Designing a minibinder against a Pseudomonas PPC domain-containing protein

The target is a PPC domain-containing protein from Pseudomonas.

Target sequence, possibly a single domain: MNAHFAERSGVRTFIHGGPSLTPRLLDLEVPGGEEIRIVLPLGSNVGASLLKVLEGRRFASAVGRIVCGNAAYLSYHRMISTNKPERPYDYGQPVILDGHVTFISGAITVGRDAQGAPLLHGHAGFLDSDGEQHGGHLVLDTLIVGNEPMTISLCLFNHVAYQVQPDAETHFNLLHPVFQEVS

Starting binder sequence: MIEKKTIDIDGIKVTIYKGKDFYFAEVHNHENASAHVESLEDGNKVTLTLDVYDKETKRLKHYVGQI

Co-folded model of the target and the binder:
């Protein structure tokens, strides 16, 4: 049985089918977040460009967003139901938008893989060139800056890492902050 | 066409956008923030993962919950 922290957090009691991750609301002291603002020119590949900017910096993780700009090309995934009780949800086939894309919002989280290489995680909502609505897991290494430069704001952390982990309560793979001891 | 709802999580305002077969979120009044929404096409399971850093207080808040 897991305790919920709803009273302190102001959130409602969660309903779950398996063990909760506890706590569902973390409030951590994290000194020294470094803020950077990256401006990417037209035609840039956003994922590759971000990795290049980040490769010269010391950090464990980052959070941030797309501030402005549009796209000429991207792909994204939606989560779909499966017929498998043991894996009820998975990513669907990527949707490709080849043309002008206007962002409503874009979120970026940067973690690291087991080899220590940066991993970029995007989630966004946007309109295609016909005005049709889209959203989901943005594949940043397919995102091409369109006819306005793209500005991305990131806050870098030295002792918090973000790792993708299965969440038993929701059955989604979610990003979770993990303290890293700095020696 | 896109429905939206603004919720408050521990003092953080988040607008959840619901499209035909997708969700996404926007965090208000925080420069150092990221929000991810995991959803199914039919919208039956919508989970928000929210990360917000406040440079003045040096606090990182991380929330996961169904909405």
């Amino acid at each position: 049985m897991n305790a919920h922290f709803a009273e302190r957090s102001g959130v409602r009691t969660f309903i779950h089918g398996g063990p909760s991750l506890t706590p569902r609301l973390l409030d951590l002291e994290v000194p020294g977040g470094e803020e950077i603002r990256i401006v990417l020119p037209l035609g840039s590949n956003v994922g590759a460009s971000l990795l290049k900017v980040l490769e010269g910096r010391r950090f464990a993780s980052a959070v941030g967003r797309i501030v402005c700009g549009n796209a000429a090309y991207l792909s994204y995934h939606r989560m779909i139901s499966t017929n498998k009780p043991e894996r009820p949800y998975d990513y669907g086939q990527p949707v490709i938008l080849d043309g002008h894309v206007t962002f409503i919002s874009g979120a970026i989280t940067v973690g690291r893989d087991a080899q220590g290489a940066p991993l970029l995680h995007g989630h966004a909502g946007f309109l295609d060139s016909d005005g049709e609505q889209h959203g989901g897991h943005l594949v940043l290494d397919t995102l091409i800056v369109g006819n306005e430069p793209m500005t991305i704001s990131l806050c870098l952390f030295n002792h918090v890492a973000y790792q993708v982990q299965p969440d038993a309560e929701t059955h989604f793979n979610l990003l979770h902050p993990v303290f890293q001891e700095v020696s | 066409m896109i429905e939206k709802k603004t919720i408050d999580i521990d003092g953080i305002k988040v607008t959840i956008y619901k499209g035909k077969d997708f969700y996404f979120a926007e965090v208000h009044n925080h420069e150092n923030a990221s929000a991810h929404v995991e959803s199914l096409e039919d919208g039956n399971k919508v989970t928000l993962t929210l990360d917000v850093y406040d440079k003045e207080t040096k606090r990182l808040k991380h929330y996961v919950g169904q909405i």

All structures here are computed, and every effect on binding is a prediction that no experiment has tested.

The first candidate changes binder Lys61, which rests against target Asp27, to Asp. Does it hold onto the target as well as the starting design?

Prediction: Yes, just as well. Asp61 puts a negative charge near target Asp27, but a similar pairing of binder Asp10 with Asp27 disappears, which may offset the repulsion. The starting design remains the best design so far.

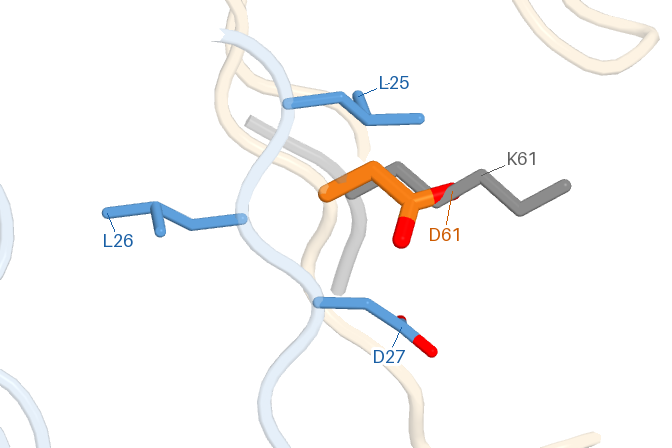
Lys61 to Asp beside target Leu25, Leu26 and Asp27, with the old side chain gray, the new one orange and target residues blue. Each close-up shows one of several predicted models, with close polar atoms joined by dashes; only those that persist from model to model count as bonds in the text.

Next come Glu38 to Asp and Val64 to Arg. Glu38 touches target Phe172, while Val64 pairs its backbone with target Arg24. Would this candidate bind more weakly than the best design so far, or more strongly?

Prediction: Probably neither. Asp38 adds target Leu174, and Arg64 keeps the backbone pairing while hydrogen bonding to target Leu175 and His176. The extra contacts bring no evident benefit, and neither replacement is kept.

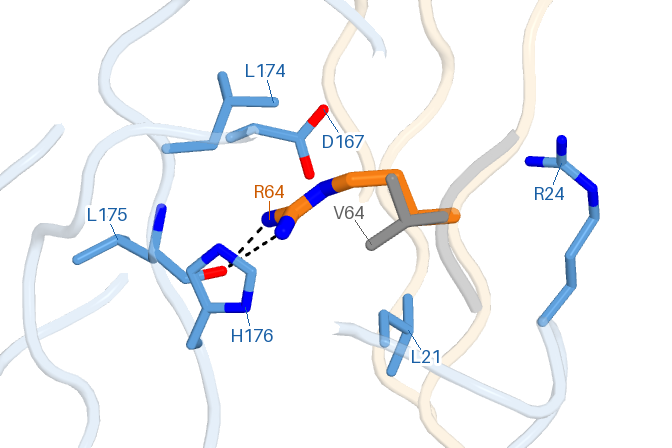
Val64 to Arg, with target Arg24, Leu175 and His176.

Binder Phe22 sits in a loop against target Gln133, His134 and Gly135. Would Phe22 to His leave the binder binding any differently?

Prediction: Yes, more strongly. His22 keeps those neighbors and adds a hydrogen bond to target Gln133. Histidine probably suits this polar patch because its flat ring can both pack and hydrogen bond. The replacement is carried forward.

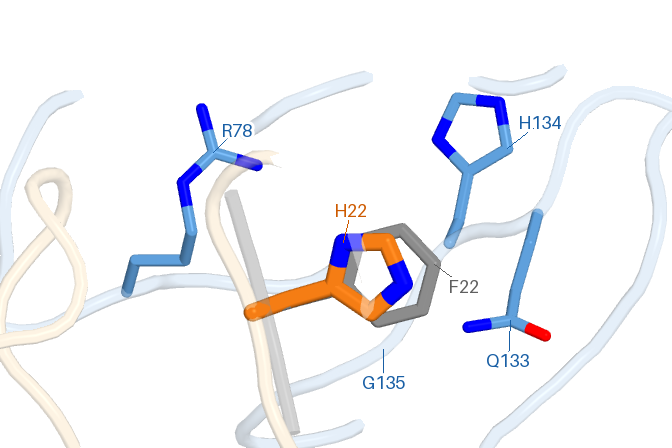
Phe22 to His, with target Gln133, His134 and Gly135.

Val64 to Ile enlarges the binder strand residue paired with target Arg24. Does this candidate hold on as well as the best design so far?

Prediction: Yes, about equally well. Ile64 preserves the pairing and also reaches target Leu174. Since Val, Arg and Ile fare alike, the backbone may matter more here than the side chain. Val64 stays.

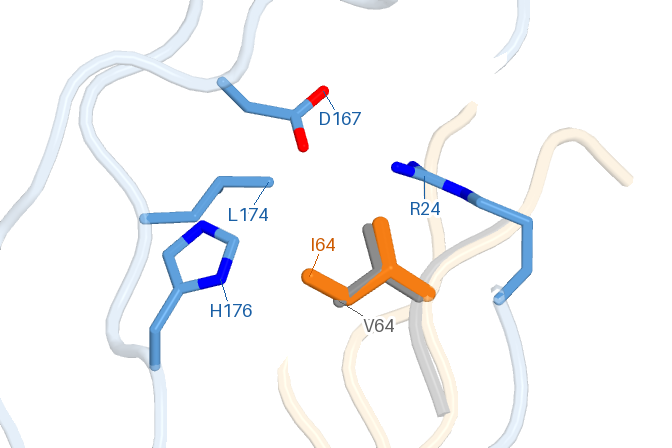
Val64 to Ile, with target Arg24 and Leu174.

Ala25 to Gly is combined with Glu41 to Leu. The Ala25 backbone hydrogen bonds to target Ser105. Glu41 touches target Arg78 and Ile80 and shares a backbone bond with Met79. Would binding be weaker or stronger?

Prediction: Roughly equal. Gly25 retains its bond, which needs no side chain. Leu41 keeps the packing but loses the Met79 bond, while binder Glu31 gains a salt bridge to target Arg37, perhaps compensating. Neither replacement is adopted.

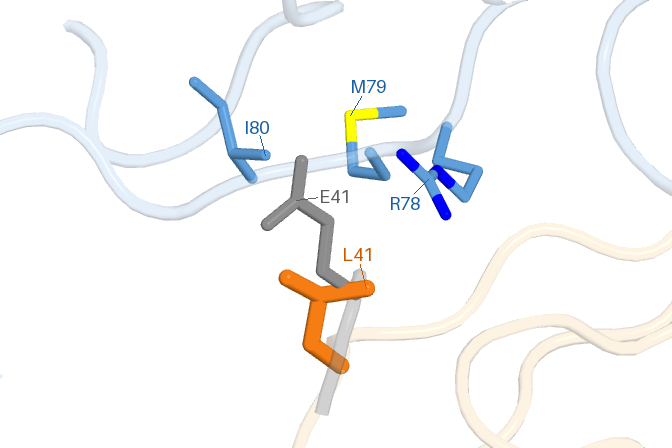
Glu41 to Leu, with target Arg78, Met79 and Ile80.

Binder Glu38 and Lys45 both touch target Phe172, and Lys45 also meets target Tyr89 and bonds to the Thr170 backbone. Would Glu38 to Tyr with Lys45 to Arg make any difference to binding?

Prediction: No, essentially none. Tyr38 spreads across target His123, Phe172 and Leu174, whereas Arg45 only grazes Glu169. Gain and loss may cancel, and the best design so far is unchanged.

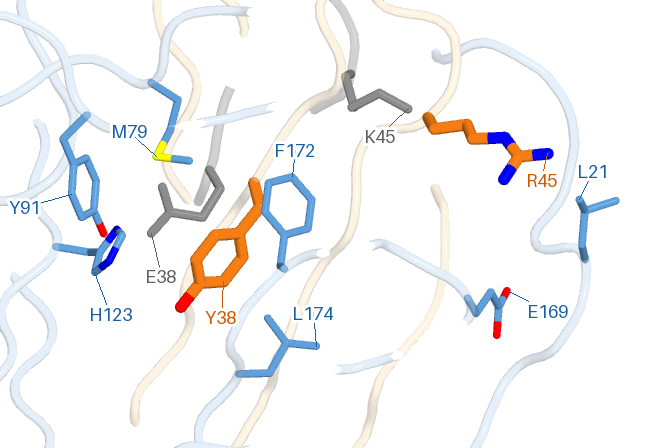
Glu38 to Tyr and Lys45 to Arg, with target His123, Glu169, Phe172 and Leu174.

Phe24 to Tyr now accompanies Glu41 to Leu. Phe24, on a binder strand, lies against target Ile104, Ala124, Gly125 and Gln133, and Glu41 lies along target Arg78 to Ile80. Does the candidate hold on as well as before?

Prediction: No, it holds on less well. Leu41 keeps the old contacts, but Tyr24 loses Ala124 and Gln133. Leu41 was tolerated earlier, so suspicion falls on the tyrosine hydroxyl entering a largely nonpolar spot. Both replacements are dropped.

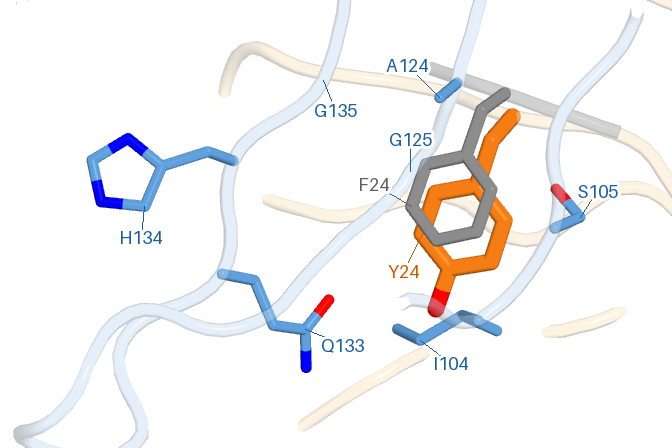
Phe24 to Tyr, with target Ile104, Ala124, Gly125 and Gln133.

The next pair is Val46 to Met and Tyr53 to Leu. Val46 has no lasting target contact. Tyr53 hydrogen bonds to the target Val30 backbone and nestles among Val30, Gly33, Cys155 and Phe157. Would this candidate bind more weakly or more strongly?

Prediction: More weakly, most likely. Met46 reaches target Phe14, but Leu53 retains only Cys155 and Phe157. Losing the ring and its hydroxyl is a plausible cause, though the replacements are not tested separately. Neither is kept.

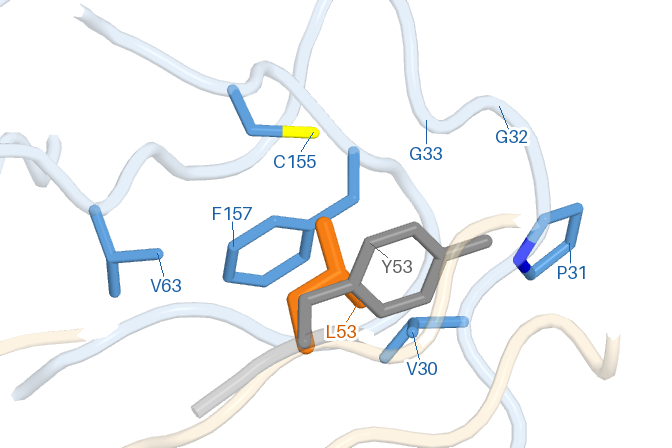
Tyr53 to Leu, with target Val30, Gly33, Cys155 and Phe157.

In the binder's loops, Ile2 touches target Gln133, and Leu40 touches target Met79, Ile80, Tyr89 and Phe172. Would Ile2 to Leu with Leu40 to Pro alter binding?

Prediction: Yes, it becomes stronger. Leu2 adds target Ile104, Pro40 keeps all its neighbors except Ile80, and binder Asp42 gains a hydrogen bond to target Ser81. Proline may steady the loop while still offering a nonpolar surface, but either replacement could be responsible. Both are carried forward.

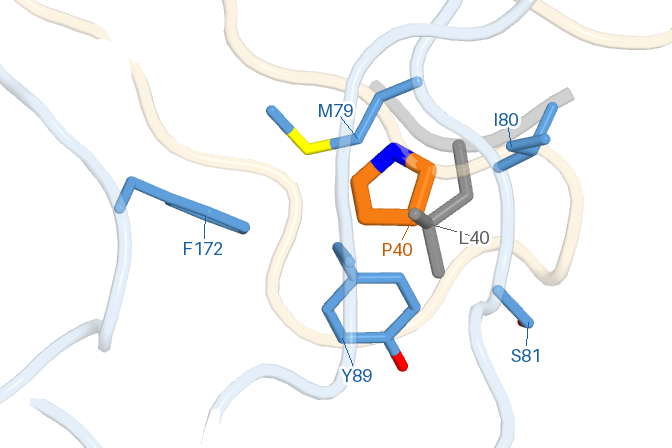
Leu40 to Pro, with target Met79, Tyr89 and Phe172.

Binder Tyr17, on a strand, now leans on target Ile104. With Tyr17 to Trp, does the binder hold on as well as before?

Prediction: No, less well. Trp17 still touches Ile104, but binder Val37 loses its backbone bond to target His123, which bonds to binder His36 instead. The larger ring may shift how the binder sits. Tyr17 stays.

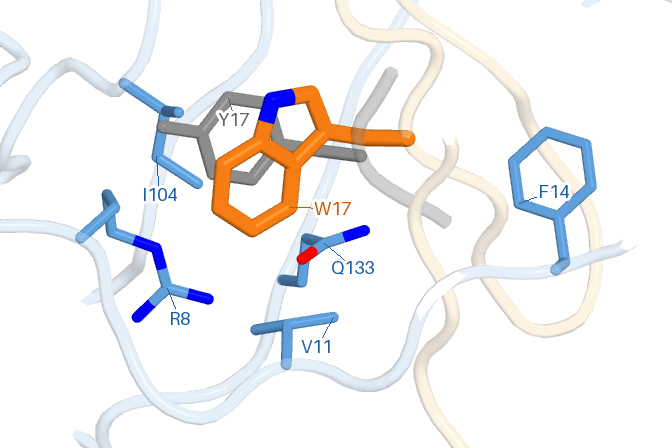
Tyr17 to Trp, with target Phe14, Ile104 and Gln133.

Lys58 to Tyr and Arg59 to Lys alter neighbors on one binder strand. Lys58 pairs its backbone with target Val30. Arg59 lies along target Asp27, Leu28 and Glu29, forming a salt bridge with Asp27 and a hydrogen bond to its backbone. Would binding be weaker or stronger?

Prediction: Weaker, most likely. Tyr58 keeps the pairing and adds target Pro31, but Lys59 only brushes Asp27 and Leu28. Positive charge alone may not substitute for arginine's reach and broad bonding group. The pair is set aside.

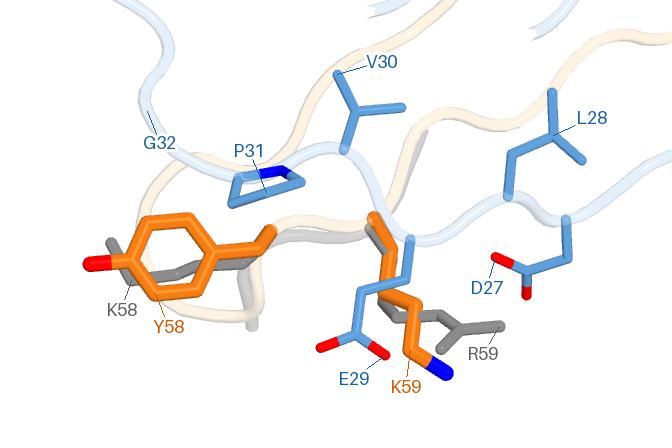
Lys58 to Tyr and Arg59 to Lys, with target Asp27, Leu28, Val30 and Pro31.

Binder Gln66 touches target His16 and Leu21 and hydrogen bonds to the Leu21 backbone. Would Gln66 to Ile change how well the binder binds?

Prediction: Yes, it binds far more weakly. Ile66 trades those contacts for target Thr170, and binder His22 loses its bond to target Gln133. Isoleucine's side chain cannot hydrogen bond, which may contribute, though the contacts do not fully explain so large a drop. Gln66 stays.

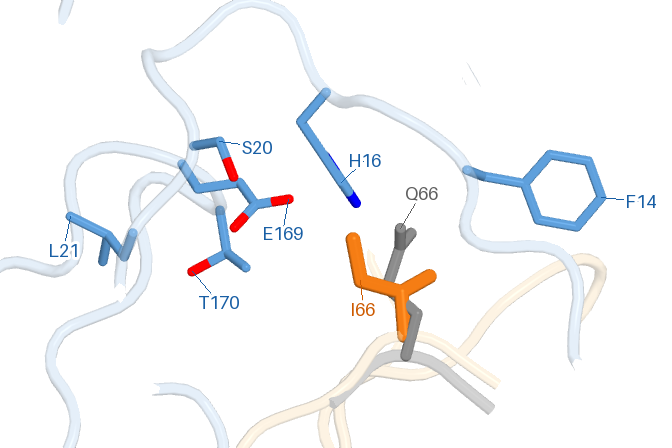
Gln66 to Ile, with target His16, Leu21 and Thr170.

Asn32, in a binder loop, hydrogen bonds to target Glu35 and touches Cys155. Does the Asn32 to Pro candidate hold on as well as the best design so far?

Prediction: No, far less well. Pro32 keeps only Cys155, and on the following strand, binder Ser34 and Val37 lose their bonds to target Thr109 and His123. Proline removes a polar side chain and probably bends the loop enough to displace that strand. Asn32 is retained.

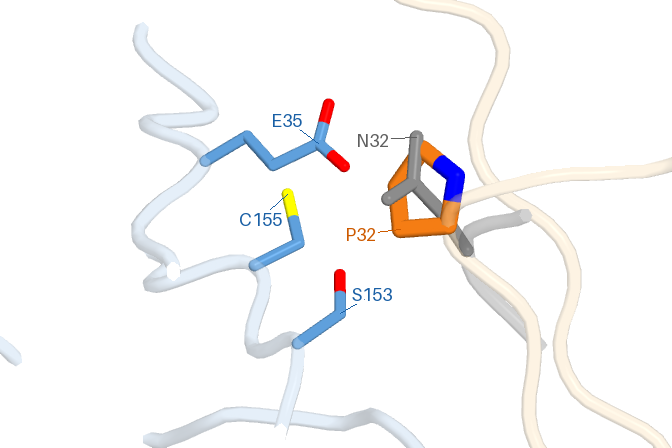
Asn32 to Pro, with target Glu35 and Cys155.

Phe24 to Tyr is paired this time with Arg59 to Tyr. Phe24 contacts target Ile104, Ala124, Gly125 and Gln133, and Arg59 forms the salt bridge to target Asp27. Would this candidate bind more weakly or more strongly?

Prediction: Far more weakly, most likely. Tyr24 again loses Ala124. Tyr59 lies along the same target strand as arginine but makes neither the salt bridge nor the hydrogen bond. Both losses plausibly contribute, and neither replacement is kept.

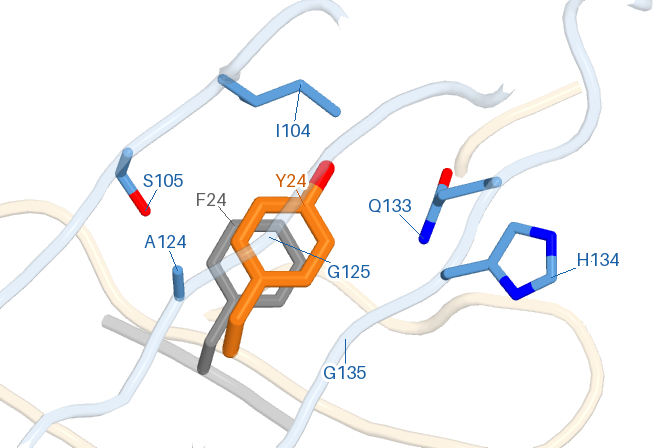
Phe24 to Tyr, with target Ile104, Ala124 and Gly125.

Binder Lys45 now touches only target Phe172, while Asp51, on a binder strand, hydrogen bonds to target Tyr162. Would Lys45 to Arg with Asp51 to Pro leave binding any different?

Prediction: Yes, stronger. Arg45 spans target Tyr89, Thr170 and Phe172. Pro51 gives up the hydrogen bond but fits against target Val63 and Tyr162, which may prefer a nonpolar neighbor. Arg45 brought no gain alongside Tyr38, so either its setting matters or Pro51 supplies the benefit. Both are carried forward.

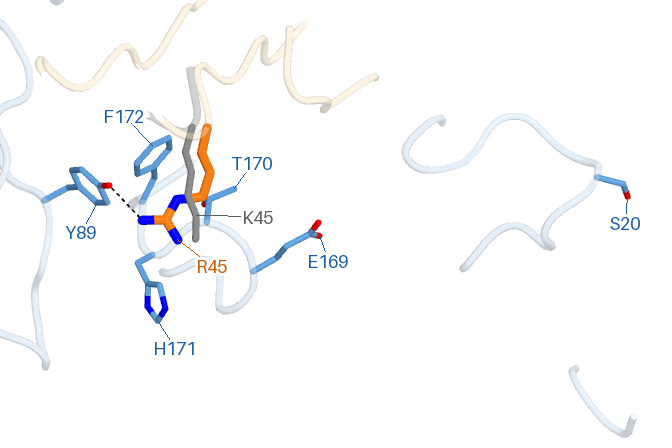
Lys45 to Arg, with target Tyr89, Thr170 and Phe172.

Another candidate combines Pro40 to Val and His62 to Trp. Pro40 contacts target Met79, Tyr89 and Phe172. His62 pairs its backbone with target Leu26, touches Pro177 and hydrogen bonds to Tyr162. Does the binder hold on as well as before?

Prediction: No, far less well. Val40 retains only Tyr89. Trp62 reaches target Leu21, Leu175 and His176, exchanging the Tyr162 bond for one to the Leu175 backbone. A looser loop, an oversized ring or both could be to blame. Neither replacement is adopted.

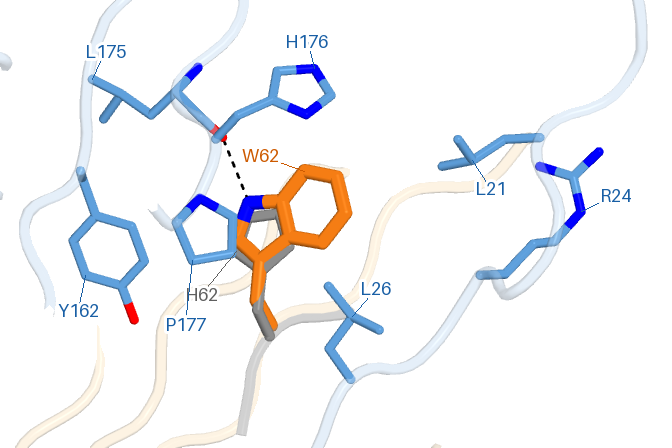
His62 to Trp, with target Leu21, Leu26, Tyr162 and Leu175.

Arg59 to Ile is tried with His62 to Trp, changing the binder residues that bond to target Asp27 and Tyr162, respectively. Would binding be weaker or stronger than in the best design so far?

Prediction: Weaker, most likely. Ile59 touches target Asp27 and Glu29 without any polar bond, and Trp62 again lacks the Tyr162 bond. Nonpolar contact seems a poor substitute for these interactions, although neither replacement is tested alone. Both are dropped.

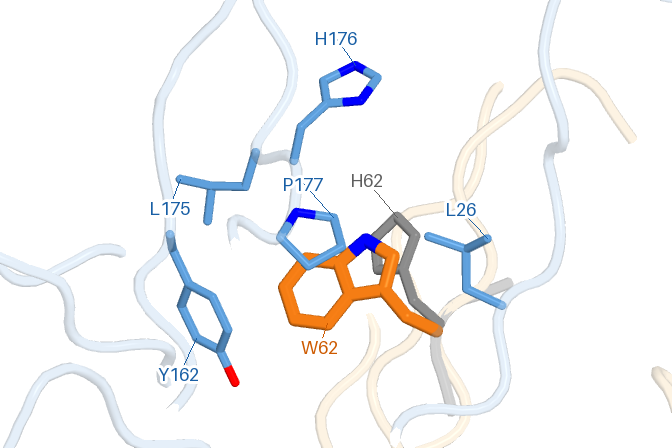
His62 to Trp, with target Tyr162, Leu175, His176 and Pro177.

Binder Ser34 touches target Val63 and hydrogen bonds to Thr109 and the Ile108 backbone. Binder Tyr53 bonds to the backbones of target Val30 and Gly32. Would Ser34 to Phe with Tyr53 to Phe affect binding?

Prediction: Yes, it becomes far weaker. Phe34 lies against target Val63, Gly64 and Arg65, and Phe53 keeps most of the old packing, but all those hydrogen bonds vanish. The missing hydroxyls, perhaps with crowding at position 34, are the likely cause. Neither replacement is kept.

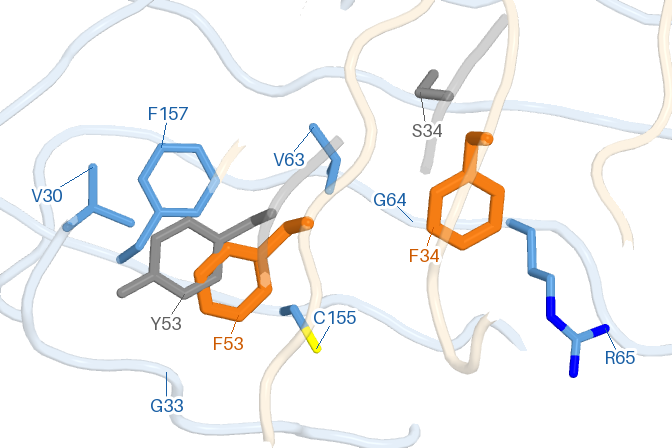
Tyr53 to Phe and Ser34 to Phe, with target Val30, Val63, Arg65 and Phe157.

The best design overall carries Ile2 to Leu, Phe22 to His, Leu40 to Pro, Lys45 to Arg and Asp51 to Pro. It is predicted to bind far better than the starting design, and its interface is modeled with confidence.

Final binder sequence: MLEKKTIDIDGIKVTIYKGKDHYFAEVHNHENASAHVESPEDGNRVTLTLPVYDKETKRLKHYVGQI

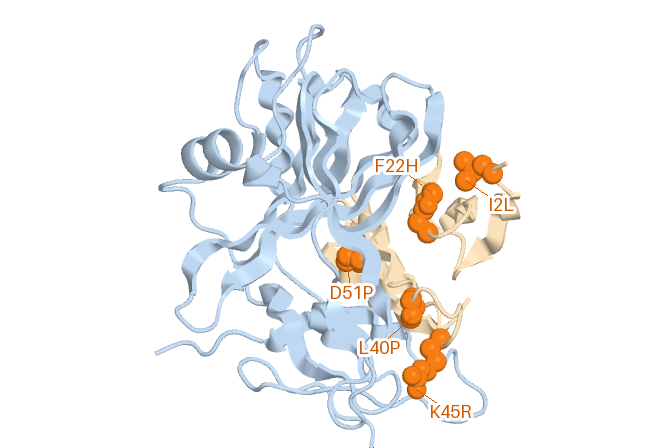
The final complex, with the target pale blue, the binder pale orange and side chains that differ from the start as orange spheres.

The predictions favor a binder whose residues 58, 60, 62 and 64 pair backbones with target Val30, Leu28, Leu26 and Arg24, supported by specific polar side chains. These include Arg59 for target Asp27, His62 for Tyr162, Asn32 for Glu35, a small Ser34 for Thr109, and Tyr53 for the backbone around Val30. Histidine is favored over phenylalanine at binder position 22, although its hydrogen bond to target Gln133 is absent from the final model.

On nonpolar surfaces, the predictions favor binder Phe24 against target Ile104 and Ala124, Pro40 and Arg45 around target Tyr89 and Phe172, and Pro51 against target Val63 and Tyr162. Many of these preferences are inferred from paired replacements. Binder positions 38, 61 and 64 appear tolerant of the changes tried.

The predictions argue against Trp17, Pro32 and Ile66 in the binder and, less directly, against Tyr24, Trp62 and replacing Ser34, Tyr53 or Arg59. Overall, they favor keeping well-placed hydrogen bonds and snug packing over simply adding bulk.